Changes to a nanobody against a Bacillota BSD domain-containing protein

The target was a BSD domain-containing protein from Bacillota: MRREFEINGCIEVPMELSEDEFWDKFIDFVESNNWYFGGGIREIIDGFYINDDGTKGENCLDEDFRILILKNQRDKALELYMGIINNDLNEAEIYIENLSKSM

The starting nanobody, numbered sequentially along its chain, was: DVQLVESGGGSVQAGGSLRLSCAASGRTVLIKEMAWFRQAPGKEREFVVAIDRLRDTTSYADSVKGRFTISVDNAKDTVYLQMNSLKPEDTAVYYCAARAYFNLGRGRYDYWGLGTQVTVSS

The predicted pose of the binder on its target:
Amino acid sequence: MRREFEINGCIEVPMELSEDEFWDKFIDFVESNNWYFGGGIREIIDGFYINDDGTKGENCLDEDFRILILKNQRDKALELYMGIINNDLNEAEIYIENLSKSM
Amino acid sequence: DVQLVESGGGSVQAGGSLRLSCAASGRTVLIKEMAWFRQAPGKEREFVVAIDRLRDTTSYADSVKGRFTISVDNAKDTVYLQMNSLKPEDTAVYYCAARAYFNLGRGRYDYWGLGTQVTVSS
């Protein structure tokens, strides 16, 4: 019999703390308790996952926008984009249209 | 800005039930997660339950699992806390809280209600 906890969330750290420094601290904590962690780490800068080469990857909020689109709440998806990403209706409409096509 | 207003508090005998409501108003589209906290006299405020509004994923404090159920009505921007099998230990002021998208991963809540009293007598 084993007990596991699944953790879902993000940790905000000072900008000067590198991914490697954070990971070292986290793994030290886990191993010092004789625990096991199976998983990975992803860096997020200003709402975007960061690729291994340091470039911006996908928007980490895409799933919430997909949910709104699937519920036929396009107006709420546009309002959310404009409220948390950029207050530009044309940009929001392009984003939601592209996301809809990829679904 | 977001405002939260709790209702439904009151007095009940042990083993009874109460249903709390928390109505959100203002820029509610920005709310990612809503939660209930409680604070008994002389104690620190403690987490009770949270719900992600769009994903409907919930987390409950161990002390309330199986007795309390959170739900959301996104059309009314309202969350509900159904509290069953109430115990005297559940006596507290219950606070509604909300976390916005721009504070994801910070472990803190941006908006708080004024609270509603729940009293469970023996």

All structures and binding effects described here were computed, not measured.

The first variant changed the binder's leucine 30 to lysine, in CDR1. As far as binding the target went, this was predicted to be detrimental. Neither the starting design nor the variant had a reliable pose, so contacts could not explain the cost of trading a hydrophobic side chain for a charged one. The starting design remained the incumbent, the best design so far.

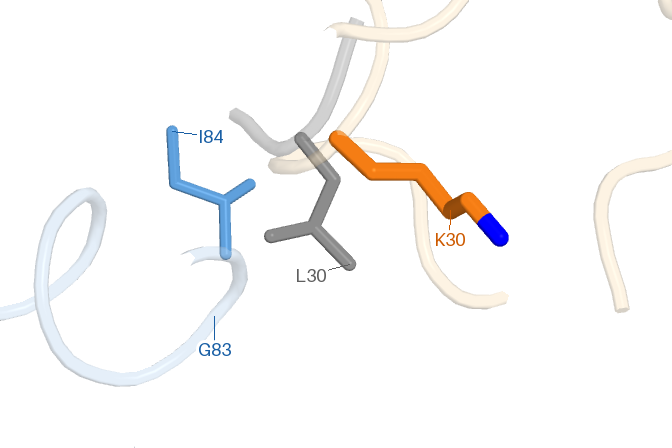
Leucine 30 to lysine near target Gly83 and Ile84, with the old side chain gray, the new one orange and target residues blue. Only one of the repeated predictions is pictured each time, with dashes for its possible hydrogen bonds; the text goes by what most predictions agree on, which may be fewer bonds.

A variant combining leucine 30 to lysine with phenylalanine 102 to isoleucine, in CDR3, was built from the incumbent. It was the weaker predicted binder and was dropped. Its placement was again uncertain. Since Lys30 had already been unfavorable alone, the result said little about Ile102.

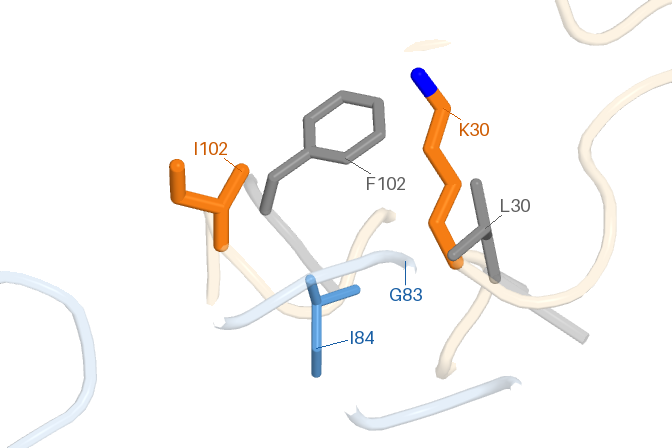
Leucine 30 to lysine and phenylalanine 102 to isoleucine, with target Gly83 and Ile84.

The binder was altered by changing valine 29 to isoleucine, in CDR1. Its predicted grip stayed about as it was. The slightly larger hydrophobic side chain did not produce a dependable pose, and the incumbent was retained.

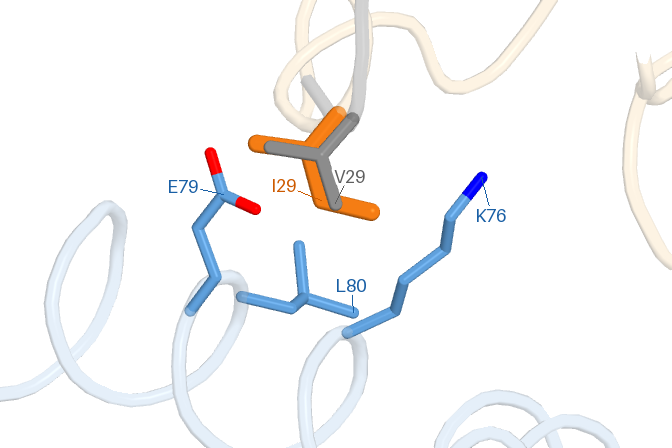
Valine 29 to isoleucine beside target Lys76, Glu79 and Leu80.

Valine 29 to isoleucine and phenylalanine 102 to isoleucine were next joined by arginine 55 to lysine, in CDR2. For predicted binding, the combination was beneficial, and it became the incumbent. A credible pose now emerged against the target's helices. The binder's Ile29 lay against target Lys76, Glu79 and Leu80, and its Ile102 against target Ile84. Its Lys55 met target Glu63 and formed a salt bridge with Asp64. Hydrophobic packing beside a complementary charge pair plausibly suited this surface, but no single change could be credited, and Ile29 alone had made no clear difference.

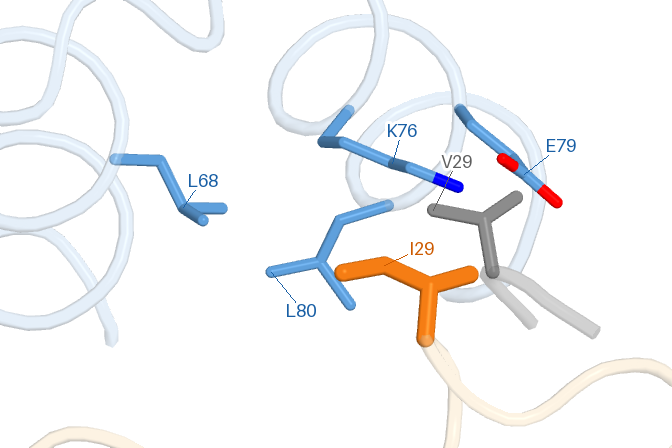
Valine 29 to isoleucine with target Leu68, Lys76, Glu79 and Leu80.

A variant with isoleucine 29 to arginine and tyrosine 101 to aspartate, in CDR3, was made from this incumbent. It was a far weaker binder in the model, had no settled pose and was discarded. Besides the packing of Ile29, it gave up the binder's Tyr101, which had rested against target Leu61, Asp64, Leu80 and Ile84 and hydrogen-bonded to Asp64. Both changes put charges where nonpolar surface had been, and Asp101 might also have repelled target Asp64.

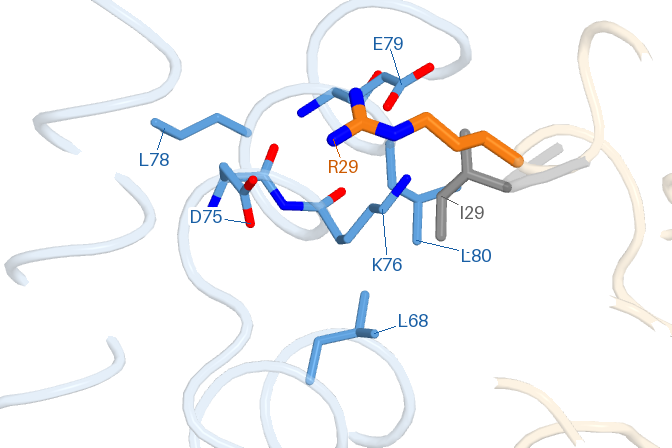
Isoleucine 29 to arginine, laid onto the earlier design's pose, near target Lys76, Glu79 and Leu80.

The binder was altered by leucine 54 to aspartate, in CDR2, and isoleucine 102 to aspartate. Its modelled grip was thereby loosened, and the incumbent stood. The binder's Leu54 had nestled against target Asp64, Ile67 and Leu68, while Ile102 had covered target Ile84. With the aspartates, the pose became uncertain. Carboxylates are costly to bury against aliphatic side chains, which could have mattered at either site.

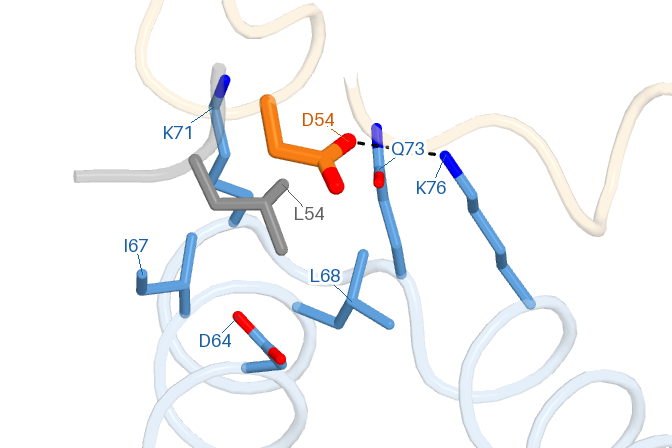
Leucine 54 to aspartate among target Asp64, Ile67, Leu68 and Lys71.

Lysine 32 to phenylalanine, in CDR1, was paired with a return of lysine 55 to arginine. As far as binding went, the pair was computed to be detrimental and was not kept. Both binder lysines had formed salt bridges with target Asp64, and the variant could not be placed reliably. Arginine preserved the positive charge whereas phenylalanine removed it, making position 32 a reasonable suspect, though the effects were not separated.

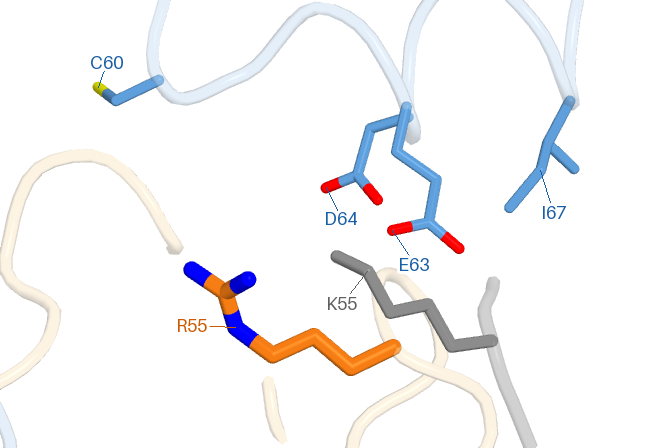
Lysine 55 to arginine, laid onto the earlier design's pose, near target Glu63, Asp64 and Ile67.

Another variant carried arginine 27 to serine in CDR1, leucine 54 to tyrosine, and arginine 108 to histidine in CDR3. It was expected to bind more weakly than the incumbent and was set aside. The binder's Arg27 had only grazed target Gly83, and its Arg108 had hydrogen-bonded to the backbone of target Asn8. No trustworthy pose remained. Shorter side chains might have missed those partners, or tyrosine might have fitted less well than leucine beside target Ile67 and Leu68.

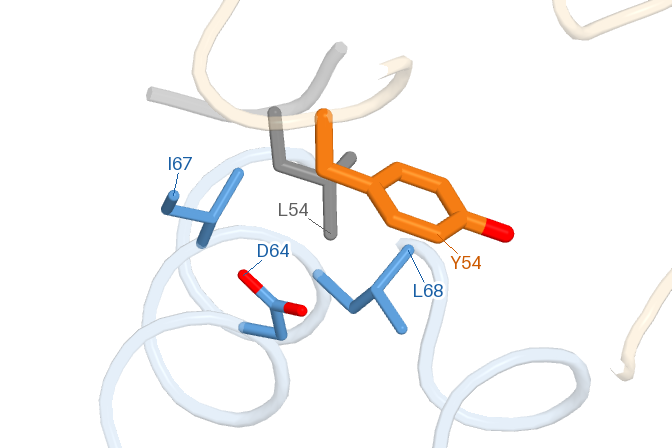
Leucine 54 to tyrosine beside target Asp64, Ile67 and Leu68.

The binder was altered by arginine 27 to leucine, lysine 32 to glutamine and lysine 55 to isoleucine. Its predicted hold was greatly loosened, so the incumbent stayed. The variant lacked a clear pose, and neither glutamine nor isoleucine could replace the lysines' salt bridges to target Asp64. Losing that charge pairing seemed a likelier cause than losing the faint contact of Arg27 with target Gly83.

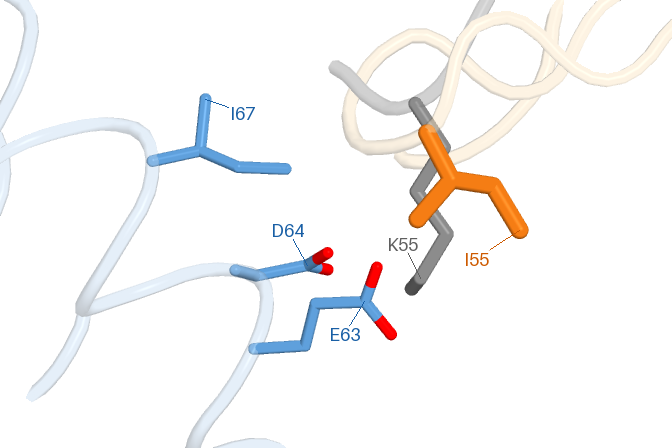
Lysine 55 to isoleucine, laid onto the earlier design's pose, near target Glu63, Asp64 and Ile67.

Arginine 53 to tyrosine, in CDR2, was tested with glycine 105 to isoleucine, in CDR3. The effect on predicted binding was beneficial, and both changes were carried forward. Neither old residue had touched the target consistently. Now the binder's Tyr53 brushed target Lys71, and its Ile105 sat against Cys10 and Glu12 in a target loop, offering nonpolar surface that glycine lacked.

The pose also shifted. The binder's Arg27 gained a hydrogen bond to the backbone of target Gly83, Leu30 moved from Gly83 to Ile84, and the backbone of Leu54 hydrogen-bonded to Lys71. The binder's Lys55 left target Glu63, and its Asp52 no longer lay close to the like charge of target Asp64. The gain might have come as much from this reseating as from either new side chain.

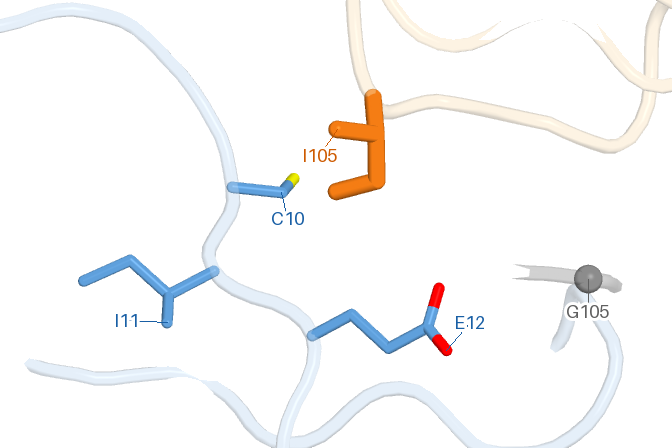
Glycine 105 to isoleucine near target Cys10, Ile11 and Glu12, with the old binder laid onto the new pose.

The leucine 104 to glutamate variant, in CDR3, was built from the new incumbent. Toward the target it was by far the weaker predicted binder, and it was rejected. The binder's Leu104 had been tucked against the target's loop residues Cys10 and Cys60, and with glutamate the pose was no longer dependable. This lone change suggested that the cysteine patch needed a hydrophobic partner.

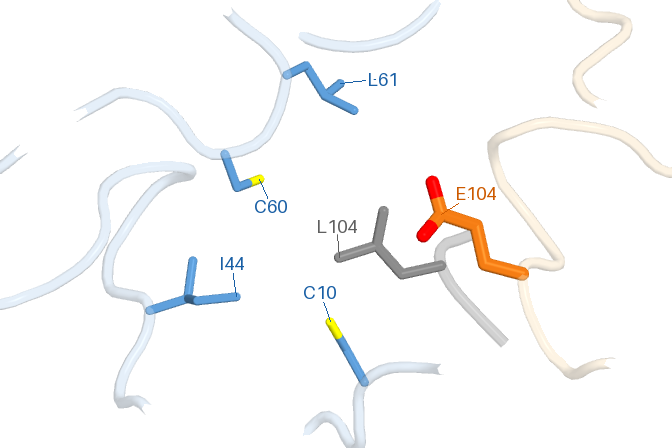
Leucine 104 to glutamate among target Cys10, Ile44, Cys60 and Leu61.

The binder was altered by arginine 106 to alanine, in CDR3. Its modelled grip was thereby tightened, and this variant became the incumbent. Neither arginine nor alanine kept in regular contact with the target, so the contacts did not explain the gain.

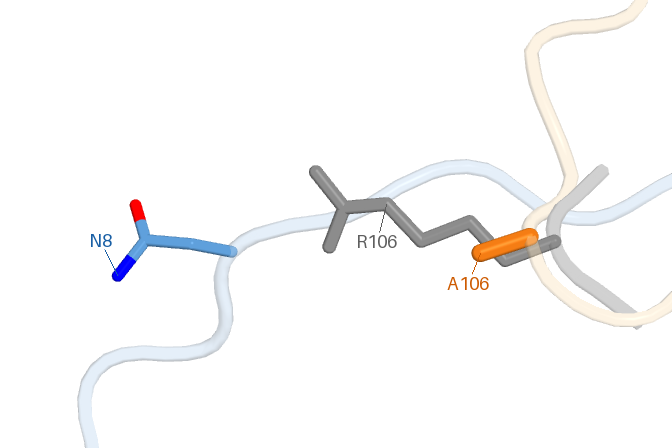
Arginine 106 to alanine, with target Asn8.

Alanine 100 to glutamate followed in the same loop. As far as binding went, it was predicted to be beneficial, and it was kept. This position also made no lasting target contact before or after. An indirect effect on the shape of CDR3 was possible, but the contacts offered no evidence for it.

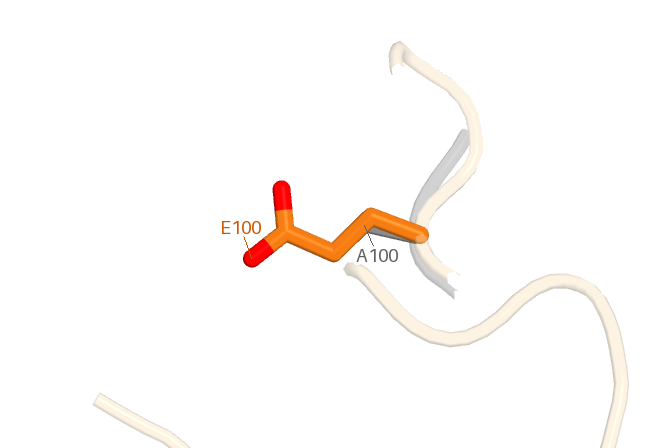
Alanine 100 to glutamate, with no target residue close enough to be drawn.

The lysine 32 to tyrosine variant was built from that incumbent. It was a much weaker binder in the prediction and was dropped. The salt bridge from the binder's Lys32 to target Asp64 was gone, along with any reliable pose. Tyrosine alone thus echoed the combinations containing phenylalanine or glutamine here, suggesting that this position needed its positive charge.

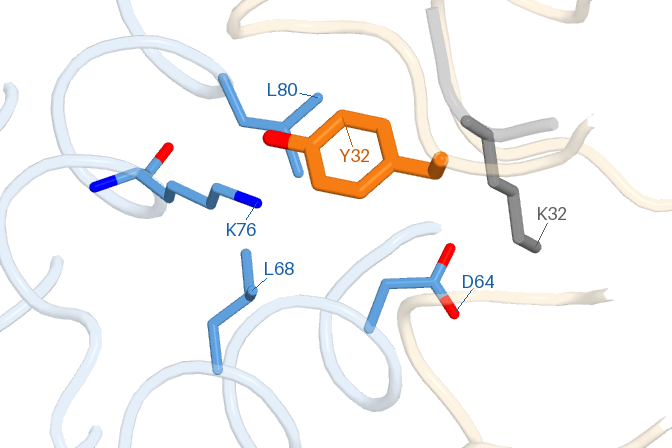
Lysine 32 to tyrosine near target Asp64, Leu68, Lys76 and Leu80.

The binder was altered by leucine 30 to phenylalanine, tyrosine 101 to phenylalanine and leucine 104 to serine. Its computed grip was sharply loosened, and the incumbent stood. The binder's Phe30 spread from target Ile84 onto Leu80 and Gly83, while Phe101 kept Asp64 and Leu80 but lost Ile84. Whereas Leu104 had engaged target Cys10, Ile44 and Cys60, Ser104 only skimmed Cys10. Elsewhere, the binder's Arg27 lost its hydrogen bond to target Gly83, and Ile102 withdrew from target Asp46 and Gly47. A cost from the small, polar Ser104 would fit the glutamate result, although the blame could not be assigned.

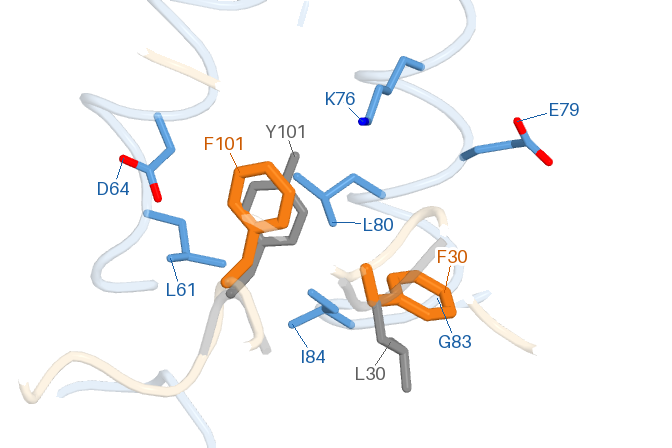
Tyrosine 101 to phenylalanine and leucine 30 to phenylalanine near target Asp64, Leu80, Gly83 and Ile84.

Tyrosine 101 to threonine was tested alone. For predicted binding it was strongly detrimental, and it was not kept. The binder's Thr101 still reached target Leu80 and Ile84 and picked up Leu61, but it lost Asp64, while the binder's Ile29 slipped away from target Lys76. Threonine was probably too small to span the site as tyrosine had.

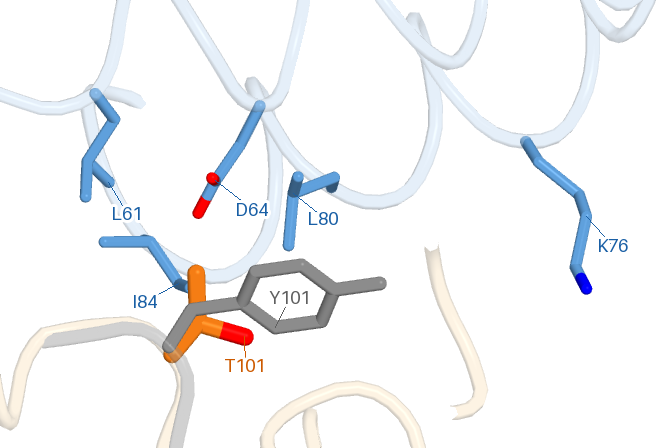
Tyrosine 101 to threonine among target Leu61, Asp64, Leu80 and Ile84.

The best design overall was the incumbent reached with alanine 100 to glutamate: DVQLVESGGGSVQAGGSLRLSCAASGRTILIKEMAWFRQAPGKEREFVVAIDYLKDTTSYADSVKGRFTISVDNAKDTVYLQMNSLKPEDTAVYYCAAREYINLIAGRYDYWGLGTQVTVSS

It differed from the start by Ile29, Tyr53, Lys55, Glu100, Ile102, Ile105 and Ala106. It was predicted to bind far better than the starting design, with moderate confidence in its interface.

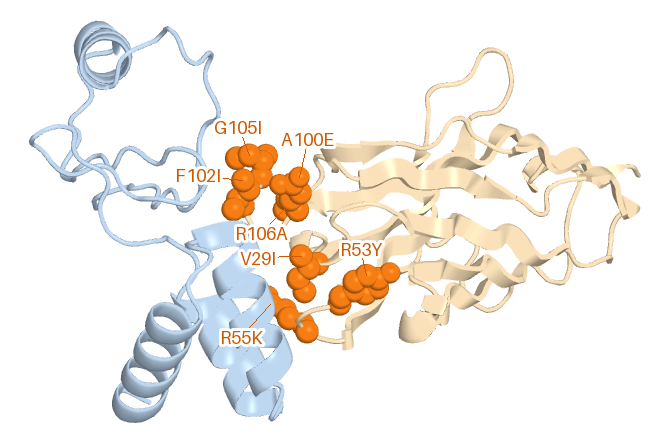
The whole final complex, with the target pale blue, the binder pale orange and side chains that differ from the start as orange spheres.

For this target, the predictions favored hydrophobic packing supported by well-placed charges. The clearest evidence, from single changes, was for the binder's Lys32 pairing with target Asp64, Tyr101 spanning target Asp64, Leu80 and Ile84, and Leu104 covering target Cys10, Ile44 and Cys60. Aliphatic binder side chains extended that packing: Ile29 at target Leu80, Leu30 and Ile102 at Ile84, Leu54 at Ile67 and Leu68, and Ile105 at Cys10.

Polar contacts completed the modelled interface, though none was tested alone. The binder's Arg27 hydrogen-bonded to the backbone of target Gly83, and its Arg108 paired with target Glu12. Target Lys71 met the binder's Asp56 and the backbone of Tyr53 and Leu54. The binder's Lys55 ended up against target Ile67, without its earlier salt bridge.

The predictions disfavored removing the charge at binder position 32, shrinking Tyr101, or charging positions 30 and 104, and, on weaker evidence from combined changes, positions 29, 54 and 102. They favored Glu100 and Ala106, for reasons the contacts did not reveal.